# Substitutions in a minibinder against a DUF5626 protein

The target is the DUF5626 domain-containing protein from Levilactobacillus brevis.

Target sequence: MWHKFIKATLCLVGMVTIGSITPTAQASKVVTSMPTVLRGTWHFNMDNENKNTYSFNKHSVKEVTKNGGYTDTTKSKLVKKLGNNEMKDIVVEKQHNGWYGMMWSGTDGILVIKPGNYKLHGKKYHVLYMRDLGWGGRMDKKITTYVAFTHNFSGVHTKSVSTKGMLK

Starting binder sequence: MIRRPFNYEILLRYLRESKAESGPETARGIQILIEAFKSRIANGVPEGEAIRAVLLKAYLVLYSDPEDIPEILADVN

Backbone model:
């Protein structure tokens, strides 16, 4: 996974020129409360034994991960700026084209989320397409996401979603 | 989901190791991120915010086509 090298237009000279531009878009898009569209309790499975639940509240996030017989629960407070206190704080960023980014303090944890609709067994559900960027995989034009439902459905559901507007 | 602790030293080690395992275009992109990270710290940006600004771009550089790297890095500073 750690080597993808075909061709590039990478130019170190051009990067130096751009080095004076601050990433103001990220700072100006940090939310002060959880976007309403994300609020609720959402479930997805990564396999038969790996089950995940996210509860997005106005000022906090609760994550419950079940892996076999093991359960891990984490609560994080919504803040405007991250410190280094592992998992205590989370920053949420509204991006473009319906994407949101979330980053937990003191970790490599970055979660990207896009609300959408997903058809399952002939019925349309409001869902969150969710992907932790630490999982690897291709994410240039499309990214594979887990489909998170407000119902606790069995099975693993995924969707390849356009990255347009993600992280911008 | 399992997340790993990251601080100044761990992020730099991650970037340097990733650079060493990458092709030339990706490695140059990672070097730009190393320099941007050190510059932010040197200019007084709080460590947590400097890590946030750089780690996101590092994942994009590592897992995108090399031709997209200039756009990914356009706003890194």
């Amino acid at each position: 996974m750690w080597h993808k090298f075909i061709k590039a237009t990478l130019c170190l000279v051009g990067m130096v020129t751009i080095g004076s531009i601050t990433p103001t878009a990220q700072a100006s898009k940090v939310v002060t409360s959880m976007p309403t569209v994300l609020r609720g309790t959402w479930h997805f499975n990564m396999d038969n034994e790996n089950k995940n639940t996210y509860s997005f509240n106005k000022h906090s996030v609760k994550e419950v991960t079940k892996n076999g017989g093991y359960t891990d629960t984490t609560k994080s407070k919504l803040v405007k700026k991250l410190g280094n206190n592992e998992m205590k704080d989370i920053v949420v960023e509204k991006q473009h084209n319906g994407w949101y980014g979330m980053m937990w303090s003191g970790t490599d944890g970055i979660l990207v989320i896009k609300p959408g609709n997903y058809k399952l067994h002939g019925k349309k559900y409001h869902v969150l397409y969710m992907r932790d960027l630490g999982w690897g995989g291709r994410m240039d034009k499309k990214i594979t996401t887990y489909v998170a439902f407000t119902h606790n459905f069995s099975g693993v559901h995924t969707k390849s979603v356009s990255t347009k507007g993600m992280l911008k | 989901m399992i997340r790993r602790p990251f601080n100044y030293e761990i992020l730099l080690r991650y970037l340097r190791e990733s650079k060493a395992e990458s092709g030339p275009e990706t490695a140059r992109g990672i070097q730009i991120l190393i320099e941007a990270f050190k510059s932010r710290i040197a200019n007084g940006v709080p460590e947590g915010e400097a890590i946030r600004a750089v780690l996101l771009k590092a994942y994009l550089v590592l897992y995108s086509d090399p031709e997209d790297i200039p756009e990914i890095l356009a706003d890194v500073n």

Every structure and every effect on binding described here is predicted by computation, not measured.

## Trial 1: E49->R

Binder E49, in helix 3, rests against target K81 and hydrogen-bonds to the backbone of target L82. Arginine reverses its charge.

The variant scores below the starting design, which remains the incumbent. No reliable pose emerges, but repulsion between arginine and the target lysine is a plausible cause.

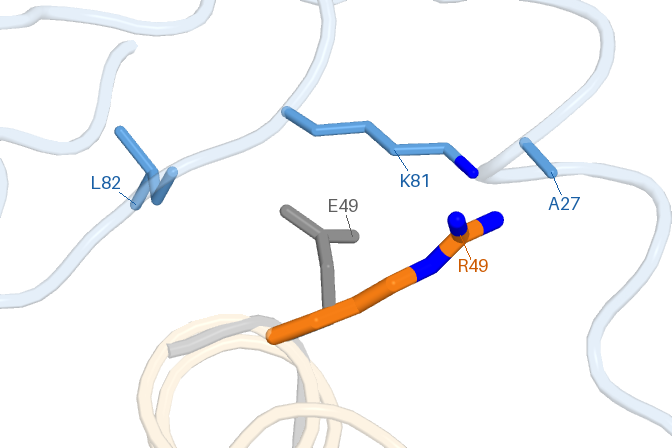
E49->R is overlaid on the earlier pose, with the old side chain gray, the new one orange and target residues, including K81 and L82, blue. Dashes in these pictures mark polar contacts in a single prediction; the description keeps to bonds found in a majority of the models.

## Trial 2: F6->L

In the binder's N-terminal loop, F6 makes a backbone hydrogen bond with target G106 and lies against target T107 and D108. Leucine is also hydrophobic but lacks the ring.

This substitution scores above the incumbent and is carried forward. L6 keeps the same contacts while the pose shifts: among other changes, binder Y63 meets target R138, and binder E71 loses its salt bridge to target K168. The smaller side chain may let the loop settle more comfortably.

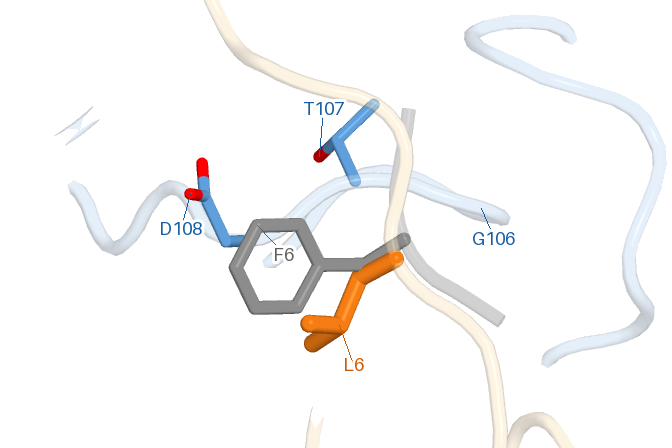
F6->L is shown beside target G106, T107 and D108.

## Trial 3: L55->V

Binder L55 projects from helix 3 onto target M103, D108 and I110. Valine shortens its reach.

The result scores below the incumbent. V55 still meets target M103 and I110 but no longer D108, while binder L15 gains contact with target W135. Valine probably underfills the site, and its branched beta carbon is less suited to a helix.

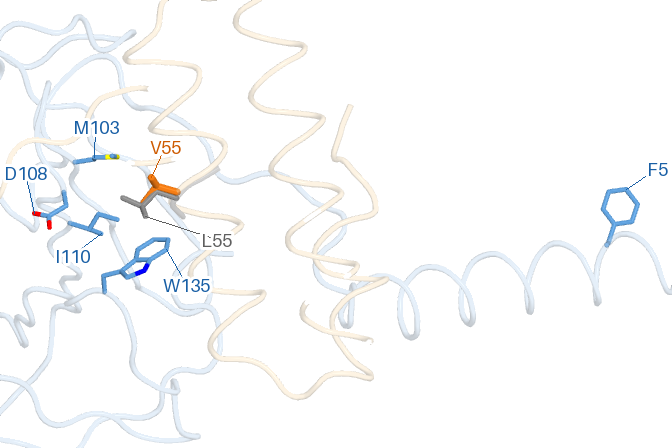
L55->V appears with target M103, D108, I110 and W135.

## Trial 4: I32->T + Y59->A

Binder I32, in helix 2, has no lasting contact with the target, whereas Y59, in helix 3, lies against target I110 and L133. Both side chains become smaller.

The pair scores far below the incumbent and yields no dependable pose. Removing the ring probably uncovers a hydrophobic patch, though threonine could also weaken the binder's fold. The two effects cannot be separated.

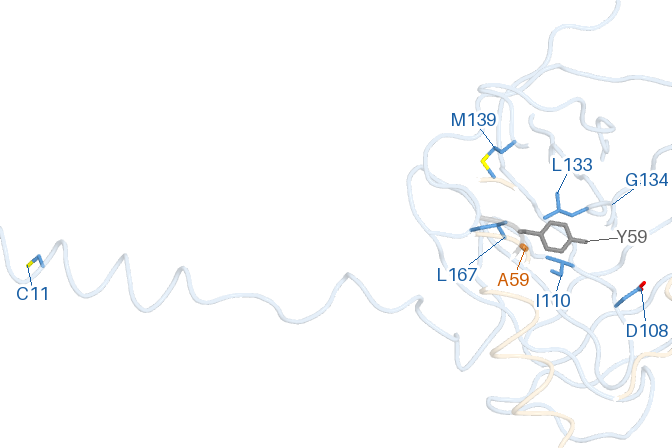
Y59->A is shown among target D108, I110, L133 and G134.

## Trial 5: L62->R

Binder L62, in helix 3, makes no consistent target contact. Arginine adds length and a positive charge.

Here the design scores below the incumbent. R62 reaches target W135 and the pose shifts. The added contact does not explain the decline, although the repositioning may cost more than it brings.

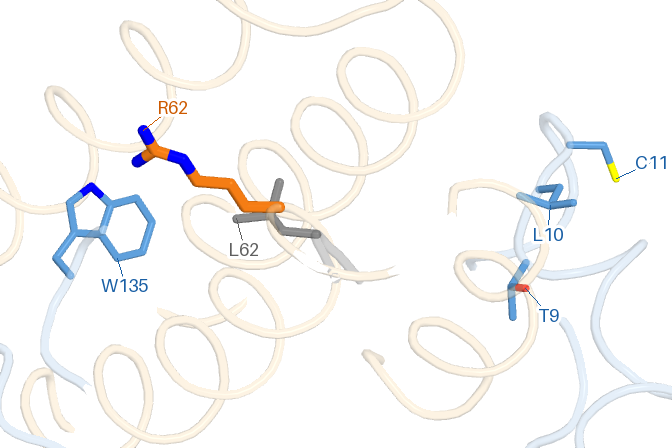
L62->R is drawn with target W135, T9, L10 and C11.

## Trial 6: V54->R + L62->W

Neither V54 nor L62 of binder helix 3 steadily touches the target. Both become bulkier, and position 54 also gains a charge.

Together they score far below the incumbent, and the binder cannot be placed with confidence. An arginine at a hydrophobic position may disturb packing between the binder's helices, but the tryptophan could contribute too.

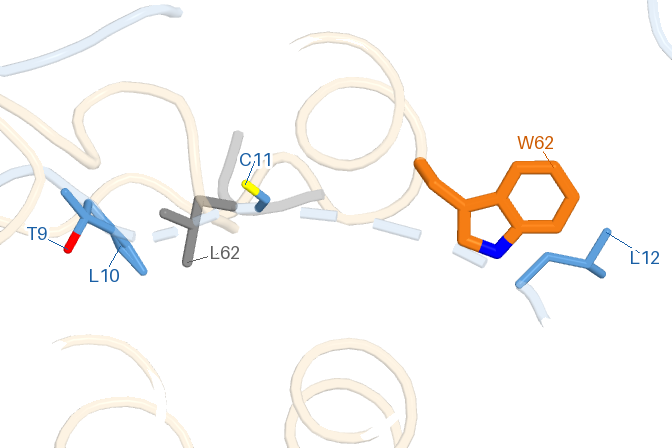
L62->W is overlaid on the earlier pose near target T9, L10, C11 and L12.

## Trial 7: S18->M + L62->R

Arginine returns at binder position 62, now accompanied by methionine in place of S18 in helix 1. Neither original residue has a steady target partner.

The combination scores about level with the incumbent and is not kept. In a shifted pose, M18 lies against target W135 and R62 only grazes target G136. Since L62->R alone scores lower, methionine appears to offset its cost, perhaps by offering the tryptophan a nonpolar neighbor.

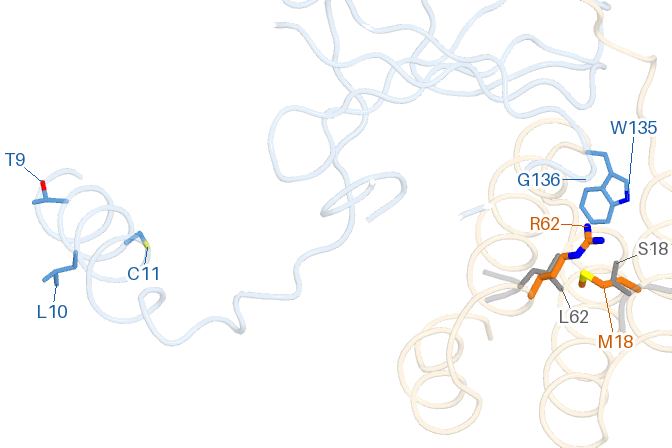
S18->M + L62->R is shown with target W135 and G136.

## Trial 8: L62->W + Y63->E

Binder Y63, in helix 3, hydrogen-bonds to the backbone of target G137 and contacts target R138 and M139, while neighboring L62 has no regular partner. These substitutions add a ring at position 62 and trade the one at 63 for an acid.

The variant scores below the incumbent. The pose moves, W62 meets target W135, and E63 retains target R138 and M139, now hydrogen-bonding to the latter's backbone. Glutamate may cover this surface less well than tyrosine, although neither substitution is tested alone.

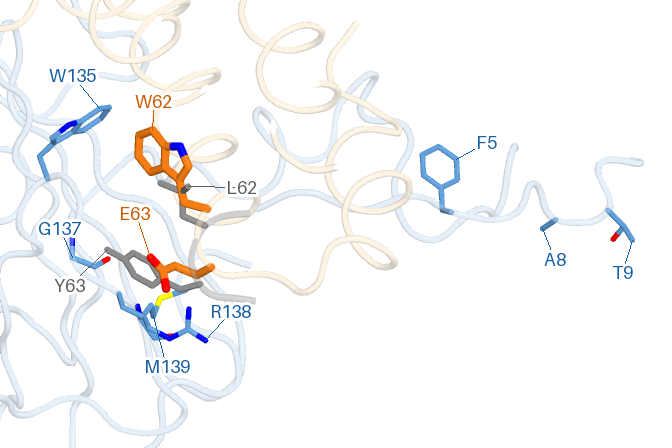
L62->W + Y63->E appears beside target W135, G137, R138 and M139.

## Trial 9: L33->F + E49->G

Binder L33, in helix 2, has no sustained target contact; E49 touches target K81 and bonds to the backbone of target L82. The first grows into an aromatic residue, and the second loses its side chain.

This design scores far below the incumbent, with no trustworthy pose. Glycine removes a negative charge beside a lysine and tends to loosen helices, while phenylalanine might crowd the fold. Either could be responsible.

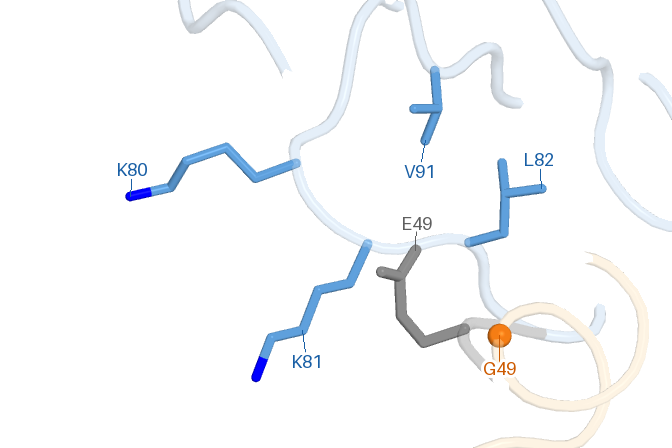
E49->G is shown with target K80, K81, L82 and V91.

## Trial 10: R52->Q + L55->Y

In binder helix 3, R52 lies across target L82, V91 and M103 and forms a salt bridge with target E93. One turn along, L55 contacts target M103, D108 and I110. The substitutions supply a neutral amide and a phenolic ring.

The pair scores far above the incumbent and replaces it. Q52 hydrogen-bonds to the backbones of target K80 and L82 while still touching L82 and V91. Y55 keeps leucine's partners, adds target W135 and hydrogen-bonds to the backbone of target D108. As the pose shifts, binder E47 and E49 lose their hydrogen bonds to target N84 and L82, respectively.

Both new residues combine packing with bonds to the target's main chain, which probably seats the helix more precisely. Their separate shares of the gain are unknown.

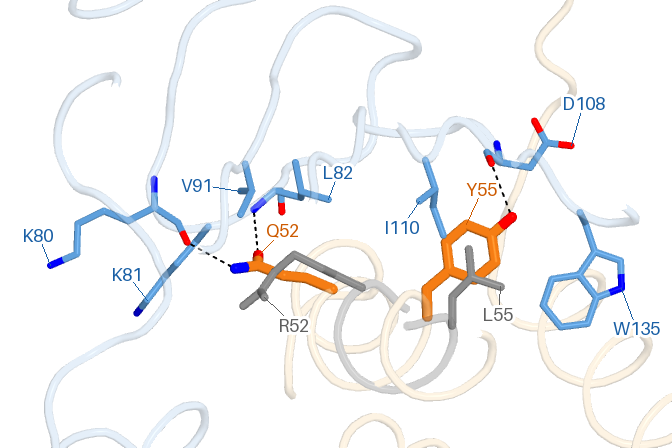
R52->Q + L55->Y is drawn with target K80, L82, V91, D108, I110 and W135.

## Trial 11: E71->D

Binder E71, in helix 4, leans on target K168. Aspartate carries the same charge on a shorter side chain.

The variant scores roughly even with the incumbent, which stays. D71 has no persistent target contact, and binder M1 picks up target M46. The contact made by E71 therefore seems to matter little.

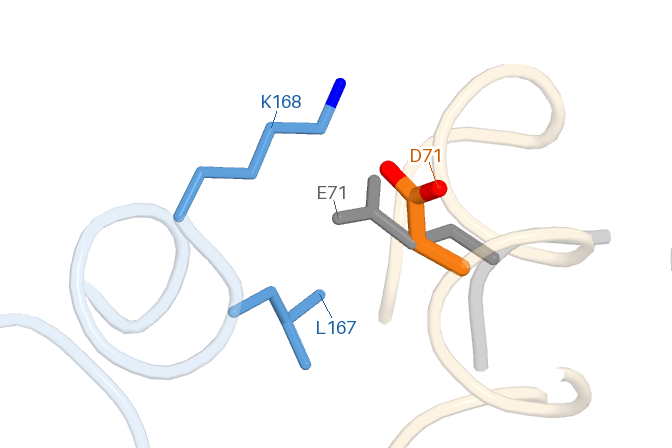
E71->D appears near target L167 and K168.

## Trial 12: R3->I + E47->N

Binder R3, in the N-terminal loop, hydrogen-bonds to target Y54, forms salt bridges with target E63 and D132, and rests on target M87, W104 and G109. Binder E47, in helix 3, only brushes target N84. Both substitutions remove a charge.

The result scores below the incumbent. I3 touches just target M87 and T107, while N47 remains marginal. Losing arginine's polar network and reach is the likelier cause, though it is not isolated and contacts along helix 3 also change.

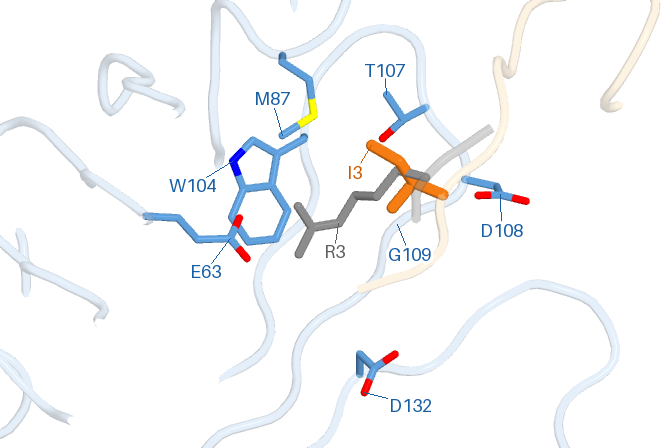
R3->I is shown among target E63, M87, W104, T107 and D132.

## Trial 13: L6->D

Binder L6 pairs its backbone with target G106 and sits against target T107 and D108. Aspartate is similarly branched but negatively charged.

With this substitution the design scores far below the incumbent, and its pose is uncertain. An acid beside target D108 probably brings repulsion while giving up the nonpolar packing that both leucine and phenylalanine offer.

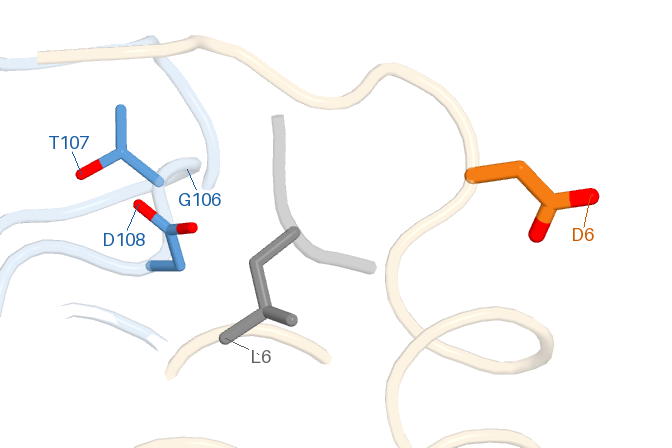
L6->D is overlaid on the earlier pose beside target G106, T107 and D108.

## Trial 14: E47->R + D65->A

Binder E47 skims target N84, and D65, in the loop after helix 3, skims target K141. One acid becomes a base and the other a small neutral residue.

The combination scores far below the incumbent. R47 still hardly reaches target N84, A65 has no stable partner, and binder L56 loses target M103. These small changes do not explain so large a drop. One possibility is that a more positive binder is ill suited to this lysine-rich surface.

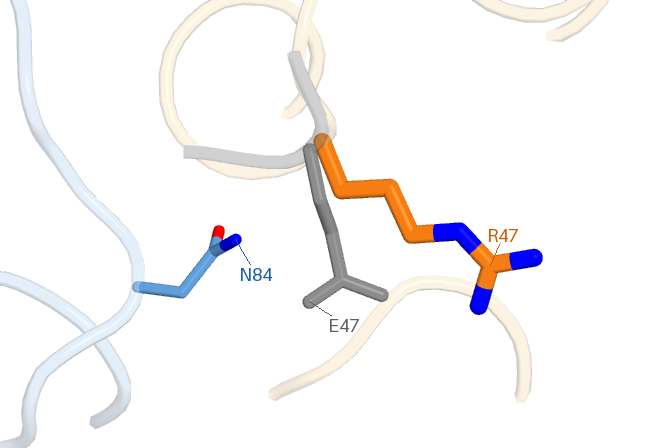
E47->R is drawn next to target N84.

## Trial 15: R3->W

Tryptophan replaces binder R3, which makes polar contacts with target Y54, E63 and D132 and lies against target M87, W104 and G109.

The design scores on a par with the incumbent, so arginine stays. W3 gives up the hydrogen bond and salt bridges but spreads over target M87, W104, T107, G109, I110 and D132, and the backbone of binder M1 gains a hydrogen bond to target E63. Broad packing apparently compensates for the lost polar interactions.

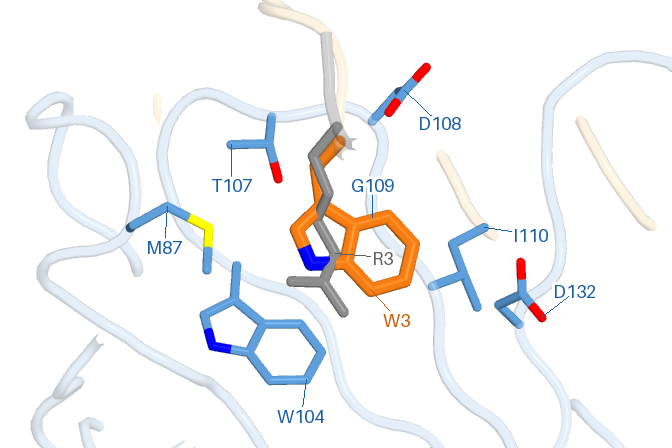
R3->W appears among target M87, W104, T107, G109, I110 and D132.

## Trial 16: S18->M

Binder S18, in helix 1, makes only glancing contact with target W135. Methionine, longer and nonpolar, is now introduced alone.

It scores above the incumbent and is carried forward. M18 itself has no steady target contact, but the pose shifts. Binder L60 gains target M166 and binder Y63 gains target L133 and I143, while binder Y55 and L62 leave target W135. The benefit seems indirect, perhaps arising from better hydrophobic packing at the end of helix 3.

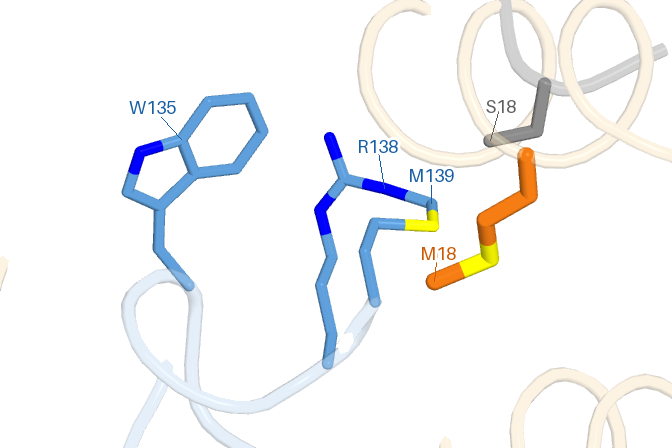
S18->M is shown with target W135, R138 and M139.

## Trial 17: E49->L

Binder E49 now contacts only target K81. Leucine offers comparable bulk without the charge.

This variant scores far below the incumbent. L49 still touches target K81 and forms a backbone hydrogen bond with target L82, but the pose moves. Binder Y59 gains target L167, while binder M1, L60 and Y63 lose target T65, M166 and L133, respectively. Taken with the arginine and glycine variants, this suggests that negative charge matters here, even without a modelled salt bridge.

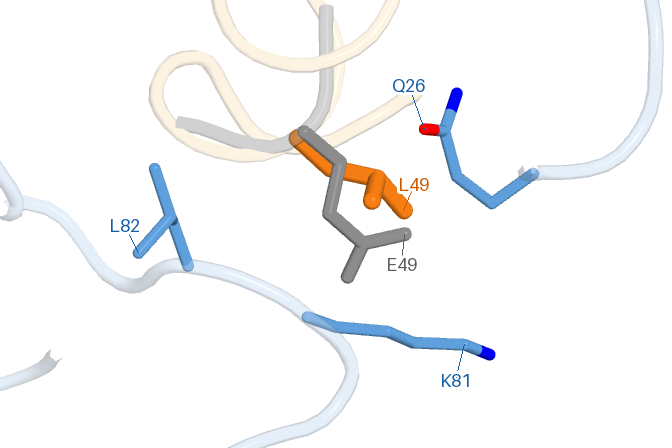
E49->L is shown near target K81 and L82, with the old binder overlaid on the new pose.

## Trial 18: E47->Q

Binder E47 lies just within reach of target N84. Glutamine preserves its shape and removes its charge.

The variant scores about the same as the incumbent and is not adopted. Q47 touches target N84 just as lightly, and binder Y14 loses target W135. An acid appears dispensable at this position.

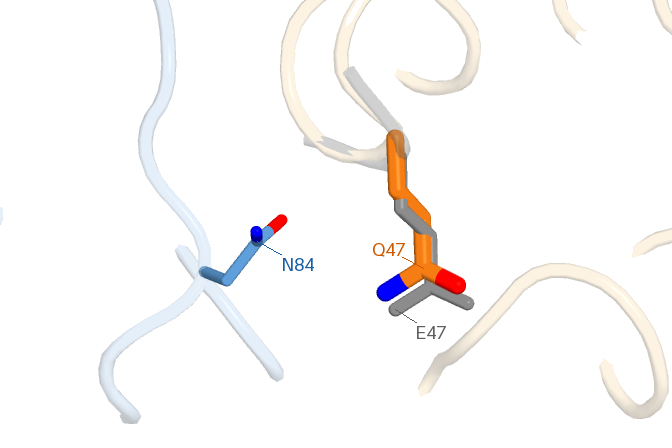
E47->Q appears beside target N84.

## The design with F6->L + S18->M + R52->Q + L55->Y

The best design is the incumbent from trial 16. It scores far above the start, and its interface is predicted with confidence.

Final binder sequence: MIRRPLNYEILLRYLREMKAESGPETARGIQILIEAFKSRIANGVPEGEAIQAVYLKAYLVLYSDPEDIPEILADVN

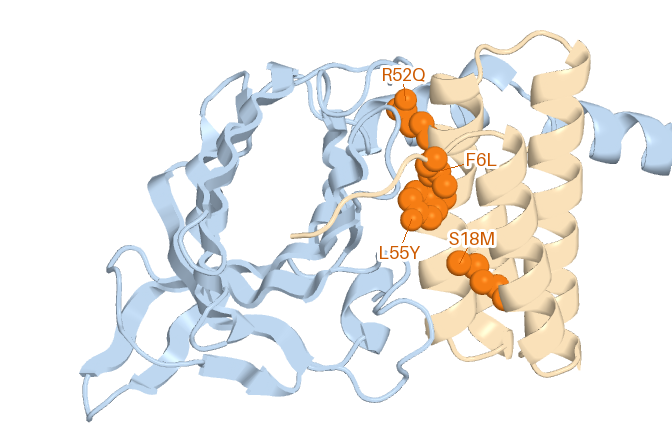
The whole final complex shows the target in pale blue, the binder in pale orange and the side chains that differ from the start as orange spheres.

The predictions favor an interface carried by the binder's N-terminal loop and helix 3. In the loop, the backbones of M1, R4 and L6 hydrogen-bond to the target. Position 3 suits a large side chain, either arginine for polar contacts or tryptophan for packing, and position 6 favors leucine over phenylalanine.

On helix 3, they favor glutamate at 49 beside target K81, along with the pair Q52 and Y55, which bond to the target's backbone. Binder L56, Y59, L60 and Y63 provide hydrophobic and aromatic cover for target M103, I110, L133, I143, M166 and L167. Methionine at binder position 18 seems to help indirectly, while positions 47 and 71 tolerate conservative substitutions.

The predictions disfavor an acid at binder position 6, loss of the acid at 49, valine at 55 and arginine alone at 62. On the less certain evidence of paired substitutions, they also argue against removing the rings at 59 and 63, placing arginine at 54, or making positions 47 and 65 more positive together.